# Mutating a nanobody against a TrkA C-terminal domain-containing protein

The target is a TrkA C-terminal domain-containing protein from Cyanobacteriota.

Target sequence, possibly a single domain: MLENHKLVDPSLVSVLILPNSSYCGISLNDIKIPEKCTLMGLLREGQIIPVKDNPTIYPEDYILAIAIHPMMVPALKVTLKKTRPCYYSLNDCLLEA

Starting nanobody, numbered sequentially along the chain: QVQLQESGGGLVQAGDSLRLSCAASGRTSNIILLGWFRQAPGKEREFVAASYLKPSYVDSVKGRFTISRNNAKNTVYLQMNSLKPEDTAVYYCVALSRDDDDDDDDDDNISYWGQGTQVTVSS

Computed backbone of the complex, before any changes:
């Protein structure tokens, strides 16, 4: 008999994308996230754009992702909140790829 | 706190319809998204449909499932038509809610899940 544990509910995570995000201007399917997490899509202008559509990430989007286990939520949030230096101007934040 | 209660699951045959309901209670004014995920045996929980300002669907259910929301009753519905055996799963209601007690600006939203309701579609 396999030892089956009761599955813990996954966590639906939303992360607001700011202009200094490492992900601005990157296609959703190109970003890397931790194991046991999966991308669901973007929340933009009142709708969910599914990962299948591979939208480009822009400021004011929320990245929606699922962490299979609650223990993965901190790592997922840290990953999705990665920023890059933005010390020239706001328009230049997308130049350093 | 938000509590979610699903109902309407059952055993049906391929081609039949079912209507799932999910009633939200508690701090429902903070809910920004209500939706449905499903989990088939041995698979990960997958997105089915969500209602924010506009409905969104996974491709495999487009044209067959319709999500609707009654904001006055804080209830979301999933009308499932033309059911197929591959739709067999536990269906979970999910709410994405603002967390007003969170001091961290990057943790504006928290998820809540219902207990799940079994939908079984026999061939």
């Amino acid at each position: 008999m396999l030892e089956n544990h009761k599955l813990v509910d996954p966590s639906l995570v939303s992360v607001l994308i700011l202009p200094n995000s490492s992900y601005c201007g990157i296609s959703l399917n190109d970003i890397k996230i931790p194991e046991k997490c999966t991308l669901m899509g973007l929340l933009r202008e009142g709708q969910i754009i599914p990962v299948k559509d591979n939208p480009t990430i822009y400021p004011e989007d929320y990245i929606l992702a699922i962490a299979i286990h609650p223990m993965m939520v901190p790592a997922l949030k840290v990953t999705l909140k990665k920023t890059r230096p933005c010390y020239y101007s706001l328009n230049d934040c997308l130049l350093e790829a | 706190q938000v509590q979610l209660q699903e109902s309407g699951g059952g055993l049906v045959q391929a081609g039949d319809s079912l209507r799932l309901s999910c009633a939200a209670s508690g701090r429902t004014s903070n809910i920004i998204l209500l939706g449905w995920f499903r989990q088939a045996p041995g698979k990960e929980r997958e997105f089915v449909a969500a209602s924010y300002l506009k409905p969104s669907y996974v491709d495999s259910v487009k044209g067959r499932f319709t999500i609707s929301r009654n904001n006055a009753k804080n209830t979301v519905y999933l009308q499932m038509n033309s059911l197929k055996p591959e739709d067999t799963a536990v269906y979970y209601c999910v709410a994405l809610s603002r967390d007003d007690d969170d001091d961290d600006d990057d943790d504006d939203n928290i998820s809540y899940w219902g207990q799940g309701t079994q939908v079984t579609v026999s061939s």

All structures and binding effects here are model predictions, and experiments might show otherwise.

## Step 1: L53->N + D106->Q

With L53->N + D106->Q, the binder's predicted hold on the target is essentially unchanged, so the starting design remains the current lead.

In CDR2, L53 rests against target G46 and shares a backbone hydrogen bond with it, whereas N53 lies against target Q47. In CDR3, neutral Q106 gives up the salt bridge from D106 to target K81. Both original contacts seem dispensable here.

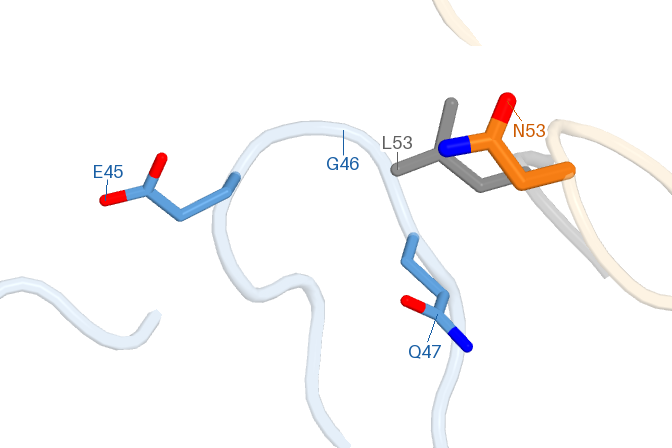
L53->N near target E45, G46 and Q47, with the old binder laid onto the new pose (old side chain gray, new orange, target residues blue). Here and below, any dashes link polar atoms that lie close in one sampled model; only those that persist from model to model count as bonds in the text.

## Step 2: V58->I + N109->D

Per the model, V58->I + N109->D probably leaves recognition of the target intact, and the current lead stays.

CDR2 position 58 makes no lasting contact with either side chain. In CDR3, D109 hydrogen bonds to target S14, as the similarly shaped N109 does. Hydrogen bonds also appear from binder R98 to target S14 and from the binder's D107 backbone to target K77, without evident benefit.

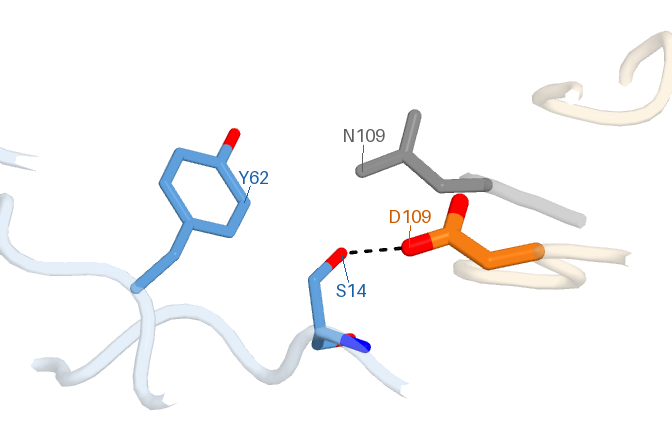
N109->D beside target S14 and Y62.

## Step 3: L33->D + Y52->T

The L33->D + Y52->T variant is one to drop: it is predicted to bind far worse.

In the current lead, L33 of CDR1 touches target I48, and Y52 of CDR2 covers target L43 and G46. The variant cannot be placed reliably. A charge beside a hydrophobic residue and the loss of a broad ring are both plausible causes.

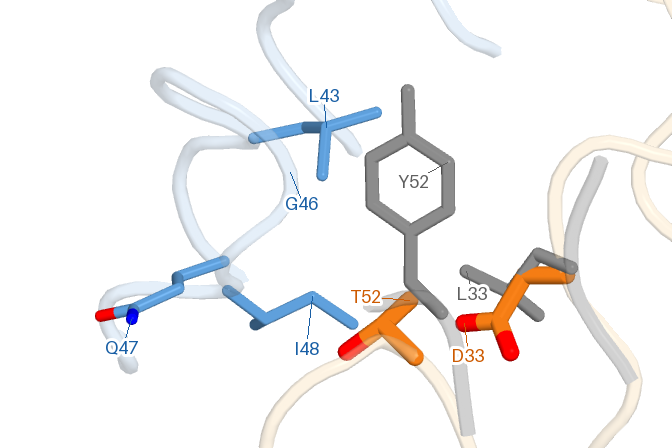
Y52->T and L33->D with target L43, G46, Q47 and I48.

## Step 4: S56->Y

With S56->Y, the binder's modelled hold tightens, and the variant becomes the current lead.

S56 in CDR2 touches target I48 and hydrogen bonds to its backbone. Tyrosine gives up that bond but spans target I48 and P50, while binder Y52 gains contact with target Q47. Covering more of this nonpolar patch appears to be worth more than the hydrogen bond.

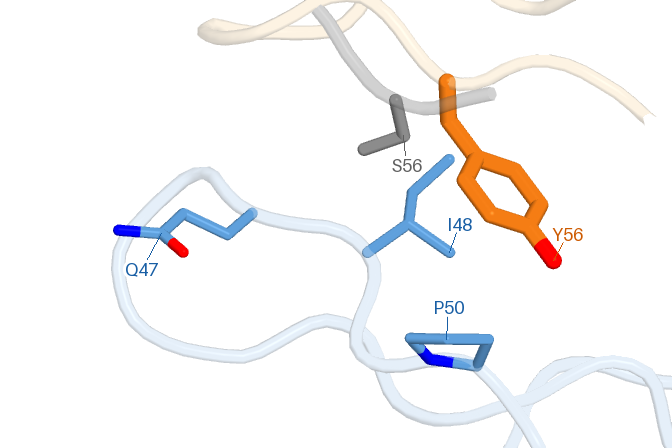
S56->Y beside target Q47, I48 and P50.

## Step 5: V94->F

Per the model, V94->F probably impairs recognition, so it is not kept.

V94, at the base of CDR3, only grazes target L12, and phenylalanine makes fuller contact. That does not explain the loss. The ring may crowd its surroundings, a reminder that more contact need not mean a better fit.

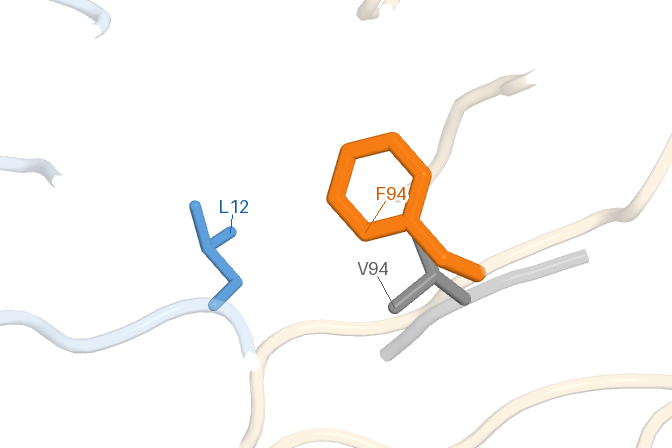
V94->F next to target L12.

## Step 6: Y56->L + S111->T

The Y56->L + S111->T variant is set aside, with weaker predicted binding.

L56 still reaches target I48 and P50. T111 in CDR3 keeps serine's contact with target L12 and the hydrogen bond to its backbone, and also touches target S11. The contacts offer no clear cause. Leucine may cover the patch less well than a flat ring, or threonine's extra methyl may fit poorly.

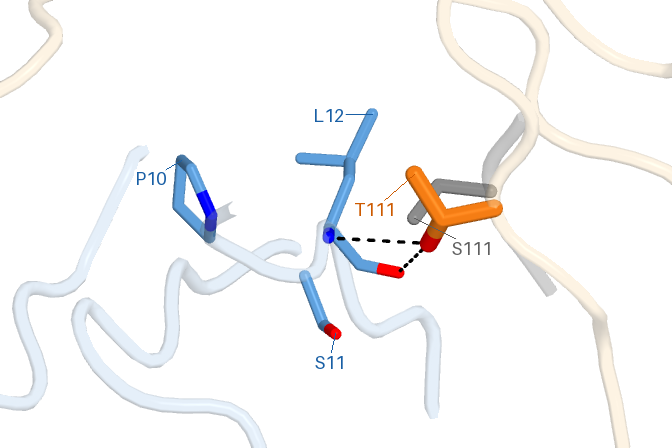
S111->T alongside target P10, S11 and L12.

## Step 7: Y52->I + L96->T

With Y52->I + L96->T, the computed hold loosens sharply, and the current lead stands.

Before the change, Y52 lies across target L43, G46, Q47 and I48, and L96 in CDR3 meets target L12. Afterward, the model finds no trustworthy arrangement. Both replacements are smaller and branch near the backbone, so either could leave a hydrophobic surface poorly covered.

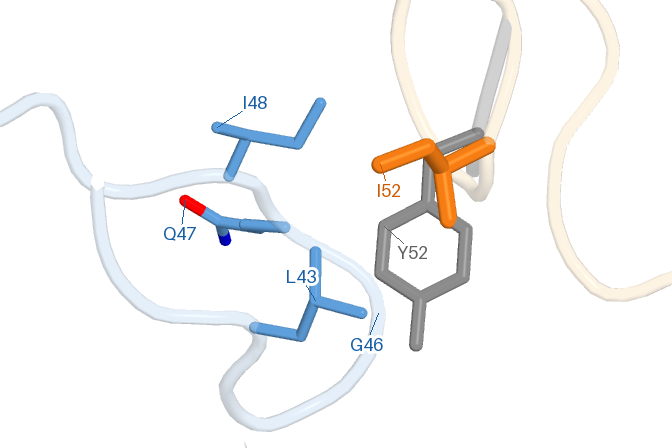
Y52->I with target L43, G46, Q47 and I48, the variant laid onto the earlier design's pose.

## Step 8: L53->Q + S97->V

Per the model, L53->Q + S97->V probably enhances recognition. Both mutations join Y56 in the current lead.

Q53 sits against target G46 as leucine does, and CDR3 position 97 has no persistent contact before or after. Elsewhere, binder D59 settles against target K52. These contacts say little about the gain. Glutamine may suit a partly exposed site, or valine may steady the loop, but neither can be credited alone.

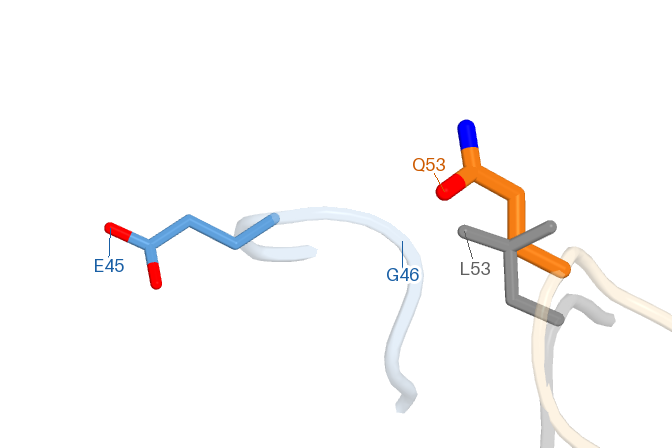
L53->Q near target E45 and G46.

## Step 9: Q53->R + Y56->N

The Q53->R + Y56->N variant is discarded, since it is expected to bind far worse.

R53 still touches target G46. N56 hydrogen bonds to the backbone of target G46 and I48 and contacts Q47 and I48, but falls short of P50. Binder D59 fits less closely against target K52, while binder D106 gains a salt bridge to target K81. Polar bonds may be a poor substitute for the ring, though arginine's charge could also contribute.

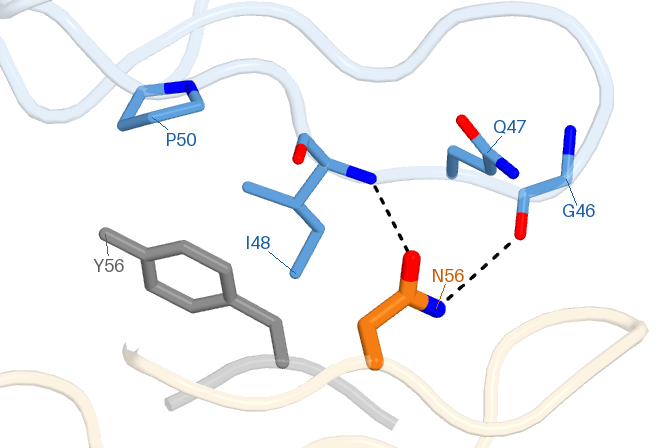
Y56->N among target G46, Q47, I48 and P50.

## Step 10: L96->N + S111->G

With L96->N + S111->G, the predicted hold becomes much looser, and neither mutation is kept.

Binder L96 and S111 both contact target L12, and serine also bonds to its backbone. The variant yields no dependable complex. Asparagine makes a hydrophobic contact polar, while glycine removes the hydroxyl and adds flexibility, so CDR3 may lose its footing on this strand.

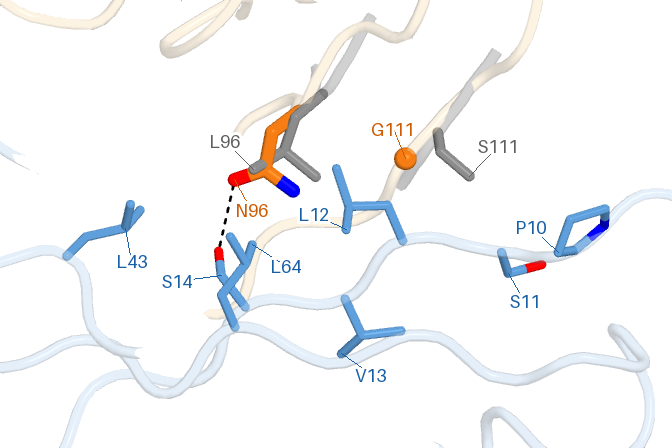
L96->N and S111->G with target P10 through S14, L43 and L64.

## Step 11: D59->Y

Per the model, D59->Y probably impairs recognition severely, so the current lead keeps its aspartate.

D59 in CDR2 forms a salt bridge with K52 on a target helix. Tyrosine finds no stable partner, and the bridge from binder D107 to target K81 disappears too. This lone mutation ties the loss to position 59, most likely through its missing negative charge.

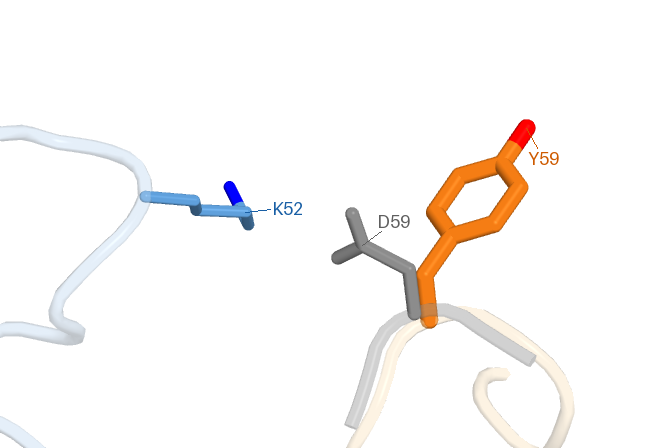
D59->Y near target K52.

## Step 12: D59->Q + S111->T

The D59->Q + S111->T variant is another to drop, with far weaker predicted binding.

Q59 loses the salt bridge to target K52, while T111 preserves serine's contact and hydrogen bond with target L12. Polarity without charge seems insufficient at position 59, although a cost from threonine cannot be excluded.

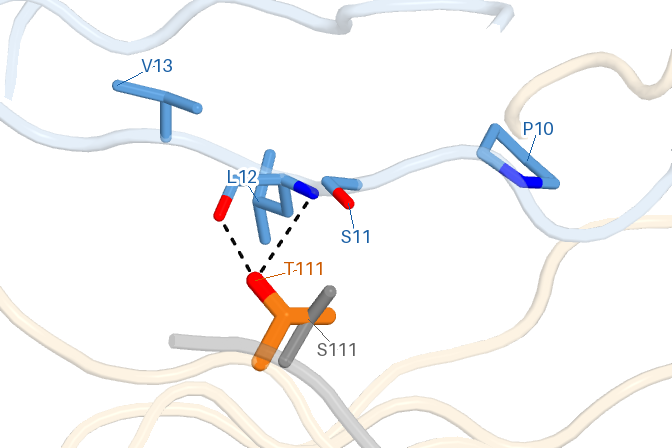
S111->T beside target P10, S11, L12 and V13.

## Step 13: A50->V + D59->Q

With A50->V + D59->Q, the modelled hold loosens, and the current lead is retained.

In CDR2, valine turns alanine's glancing touch on target I48 into fuller contact, but Q59 again fails to engage target K52. The loss is milder than in step 12, perhaps because V50 compensates in part or because binder S111 is preserved.

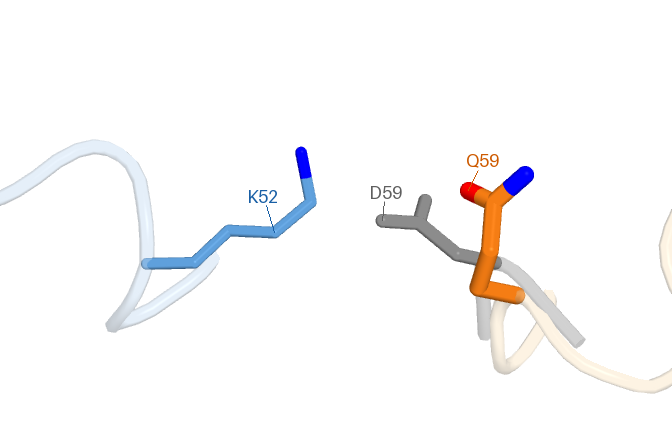
D59->Q near target K52.

## Step 14: Y56->S + N109->E

Per the model, Y56->S + N109->E probably weakens recognition, and the pair is left behind.

S56 recovers its hydrogen bond to the backbone of target I48 but loses P50. E109 keeps a hydrogen bond to target S14 and lies closer against it. Binder L33 gains contact with target I48, and binder Q53 a backbone bond with target G46. Since this reverses step 4, the missing ring is the likelier cause.

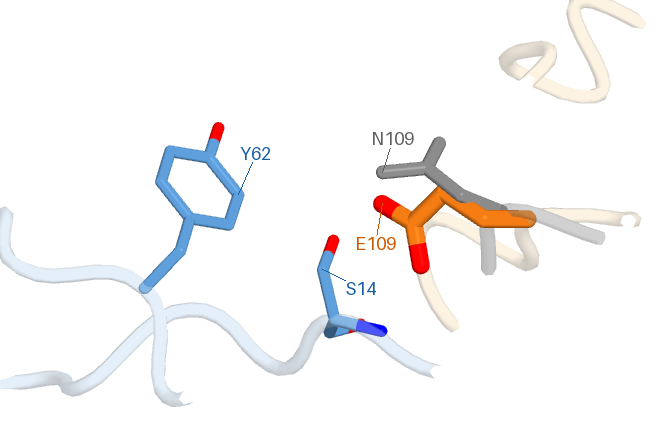
N109->E beside target S14 and Y62.

## Step 15: Y56->S + V97->S

The Y56->S + V97->S variant is dropped, as it is computed to bind worse.

Position 56 again trades target P50 for a bond to the I48 backbone, and position 97 stays out of steady contact. Binder F47 reaches target I48, binder Q53 bonds to target G46, and binder D106 replaces D107 as the partner of target K81. These adjustments apparently cannot make up for the tyrosine, while valine's role remains unresolved.

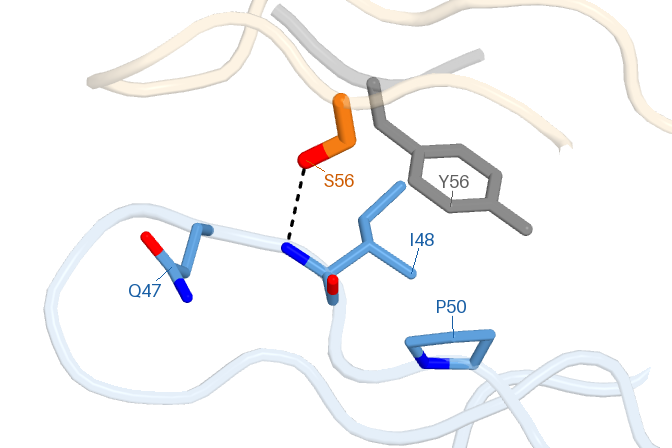
Y56->S with target Q47, I48 and P50.

## Step 16: Y52->Q + Q53->S

With Y52->Q + Q53->S, the predicted hold slackens greatly, so the current lead stays.

Y52 spans target L43, G46 and Q47, but Q52 retains only G46. S53 merely brushes target E45 through Q47. The binder shifts, bringing its L33 onto target I48 but losing the K54 backbone bond to target G46, the close fit of D59 against target K52 and the D107 bridge to target K81. The ring at 52 may help seat the whole nanobody.

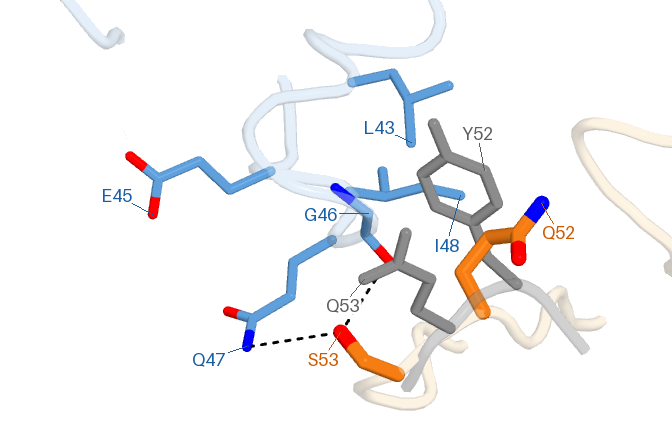
Y52->Q and Q53->S with target L43 and E45 through I48.

## Step 17: K54->Q + D108->S

Per the model, K54->Q + D108->S probably leaves recognition about the same, and it is not carried forward.

Q54 in CDR2 loses contact with target Q47 but keeps the bond to G46, which needs only backbone atoms. S108 in CDR3 exchanges a salt bridge with target K81 for contact with V15 and a hydrogen bond to K77. Binder N109 gains a backbone bond to target S14, while binder D59 eases off target K52. The gains and losses seem to cancel.

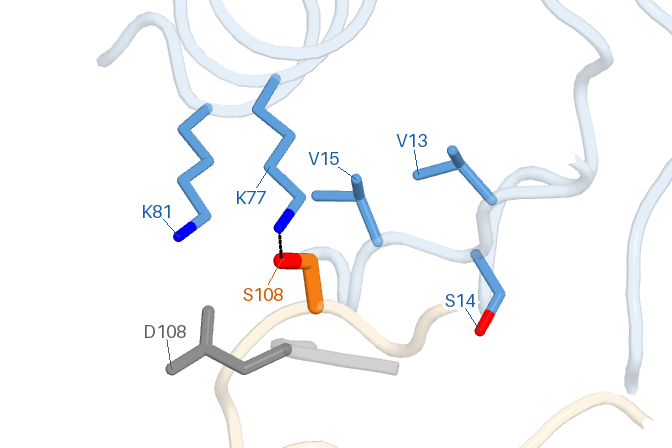
D108->S near target V13, S14, V15, K77 and K81.

## Step 18: I32->K + N109->T

The I32->K + N109->T variant is a keeper: it is predicted to bind better and becomes the current lead.

I32 in CDR1 has no regular partner, whereas the longer lysine hydrogen bonds to target S14 and lies against Y62. T109 bonds to the backbone of target S14, where asparagine meets the side chain, and its own backbone bonds to target K77. The mutations may complement each other around this serine, but neither is tested alone.

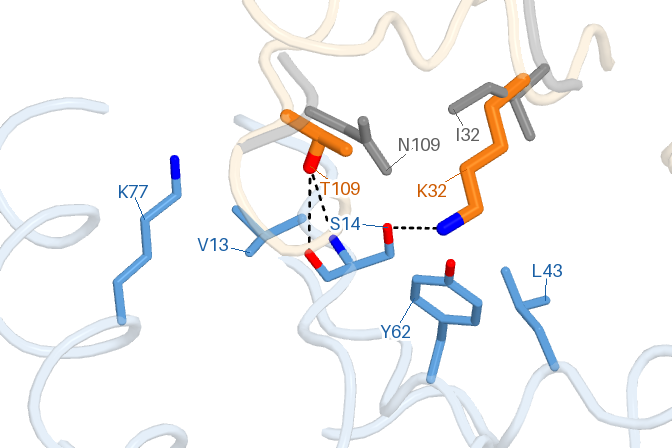
N109->T and I32->K with target V13, S14, L43, Y62 and K77.

## Step 19: Y52->H + T109->Q

With Y52->H + T109->Q, the computed hold loosens drastically, and the pair is rejected.

H52 keeps target L43 and G46 but loses Q47. Q109 bonds to both the backbone and side chain of target S14 but gives up K77, and binder K32 loses its own bond to that serine. Glutamine may displace the lysine, and the smaller, more polar histidine may be a poor stand-in for tyrosine.

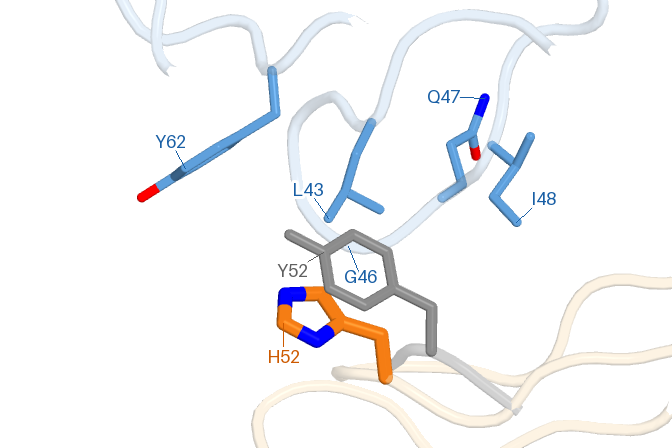
Y52->H among target L43, G46, Q47, I48 and Y62.

## The resulting design: I32->K + L53->Q + S56->Y + S97->V + N109->T

The best design is the lead from step 18. It is predicted to bind far better than the starting nanobody, with moderate confidence in the modelled interface.

Final sequence: QVQLQESGGGLVQAGDSLRLSCAASGRTSNIKLLGWFRQAPGKEREFVAASYQKPYYVDSVKGRFTISRNNAKNTVYLQMNSLKPEDTAVYYCVALVRDDDDDDDDDDTISYWGQGTQVTVSS

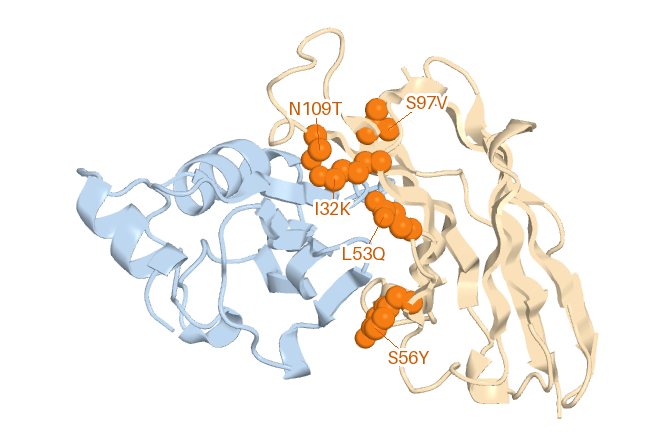
The whole final complex, with the target pale blue, the binder pale orange and the side chains that differ from the start as orange spheres.

## What this target wants from a binder

In CDR2, the predictions favor tyrosines at 52 and 56, covering target L43 and G46 through I48 and reaching P50, along with aspartate at 59 opposite target K52. Single mutations support Y56 and D59. Every replacement of Y52 fares far worse, though each comes with a second mutation. Positions 53 and 54, which bond to the target through their backbones, appear more tolerant.

Along the target strand from L12 to S14, the predictions favor hydrophobic L96, compact V94 and the small hydroxyl side chain of S111, with K32 and T109 sharing target S14. Acidic D107 and D108 face target K81, although the bridge from 108 seems replaceable. The framework contributes throughout the final model but is untested: F37 and F47 meet target M40, and R45 and W113 meet target D9 and P10.

The predictions argue against shrinking either tyrosine, neutralizing position 59 or placing a bulky ring at 94. Paired mutations also cast doubt on polar residues at 96 and a charge at 33. Extra hydrogen bonds do not appear to repay the loss of aromatic coverage on this target.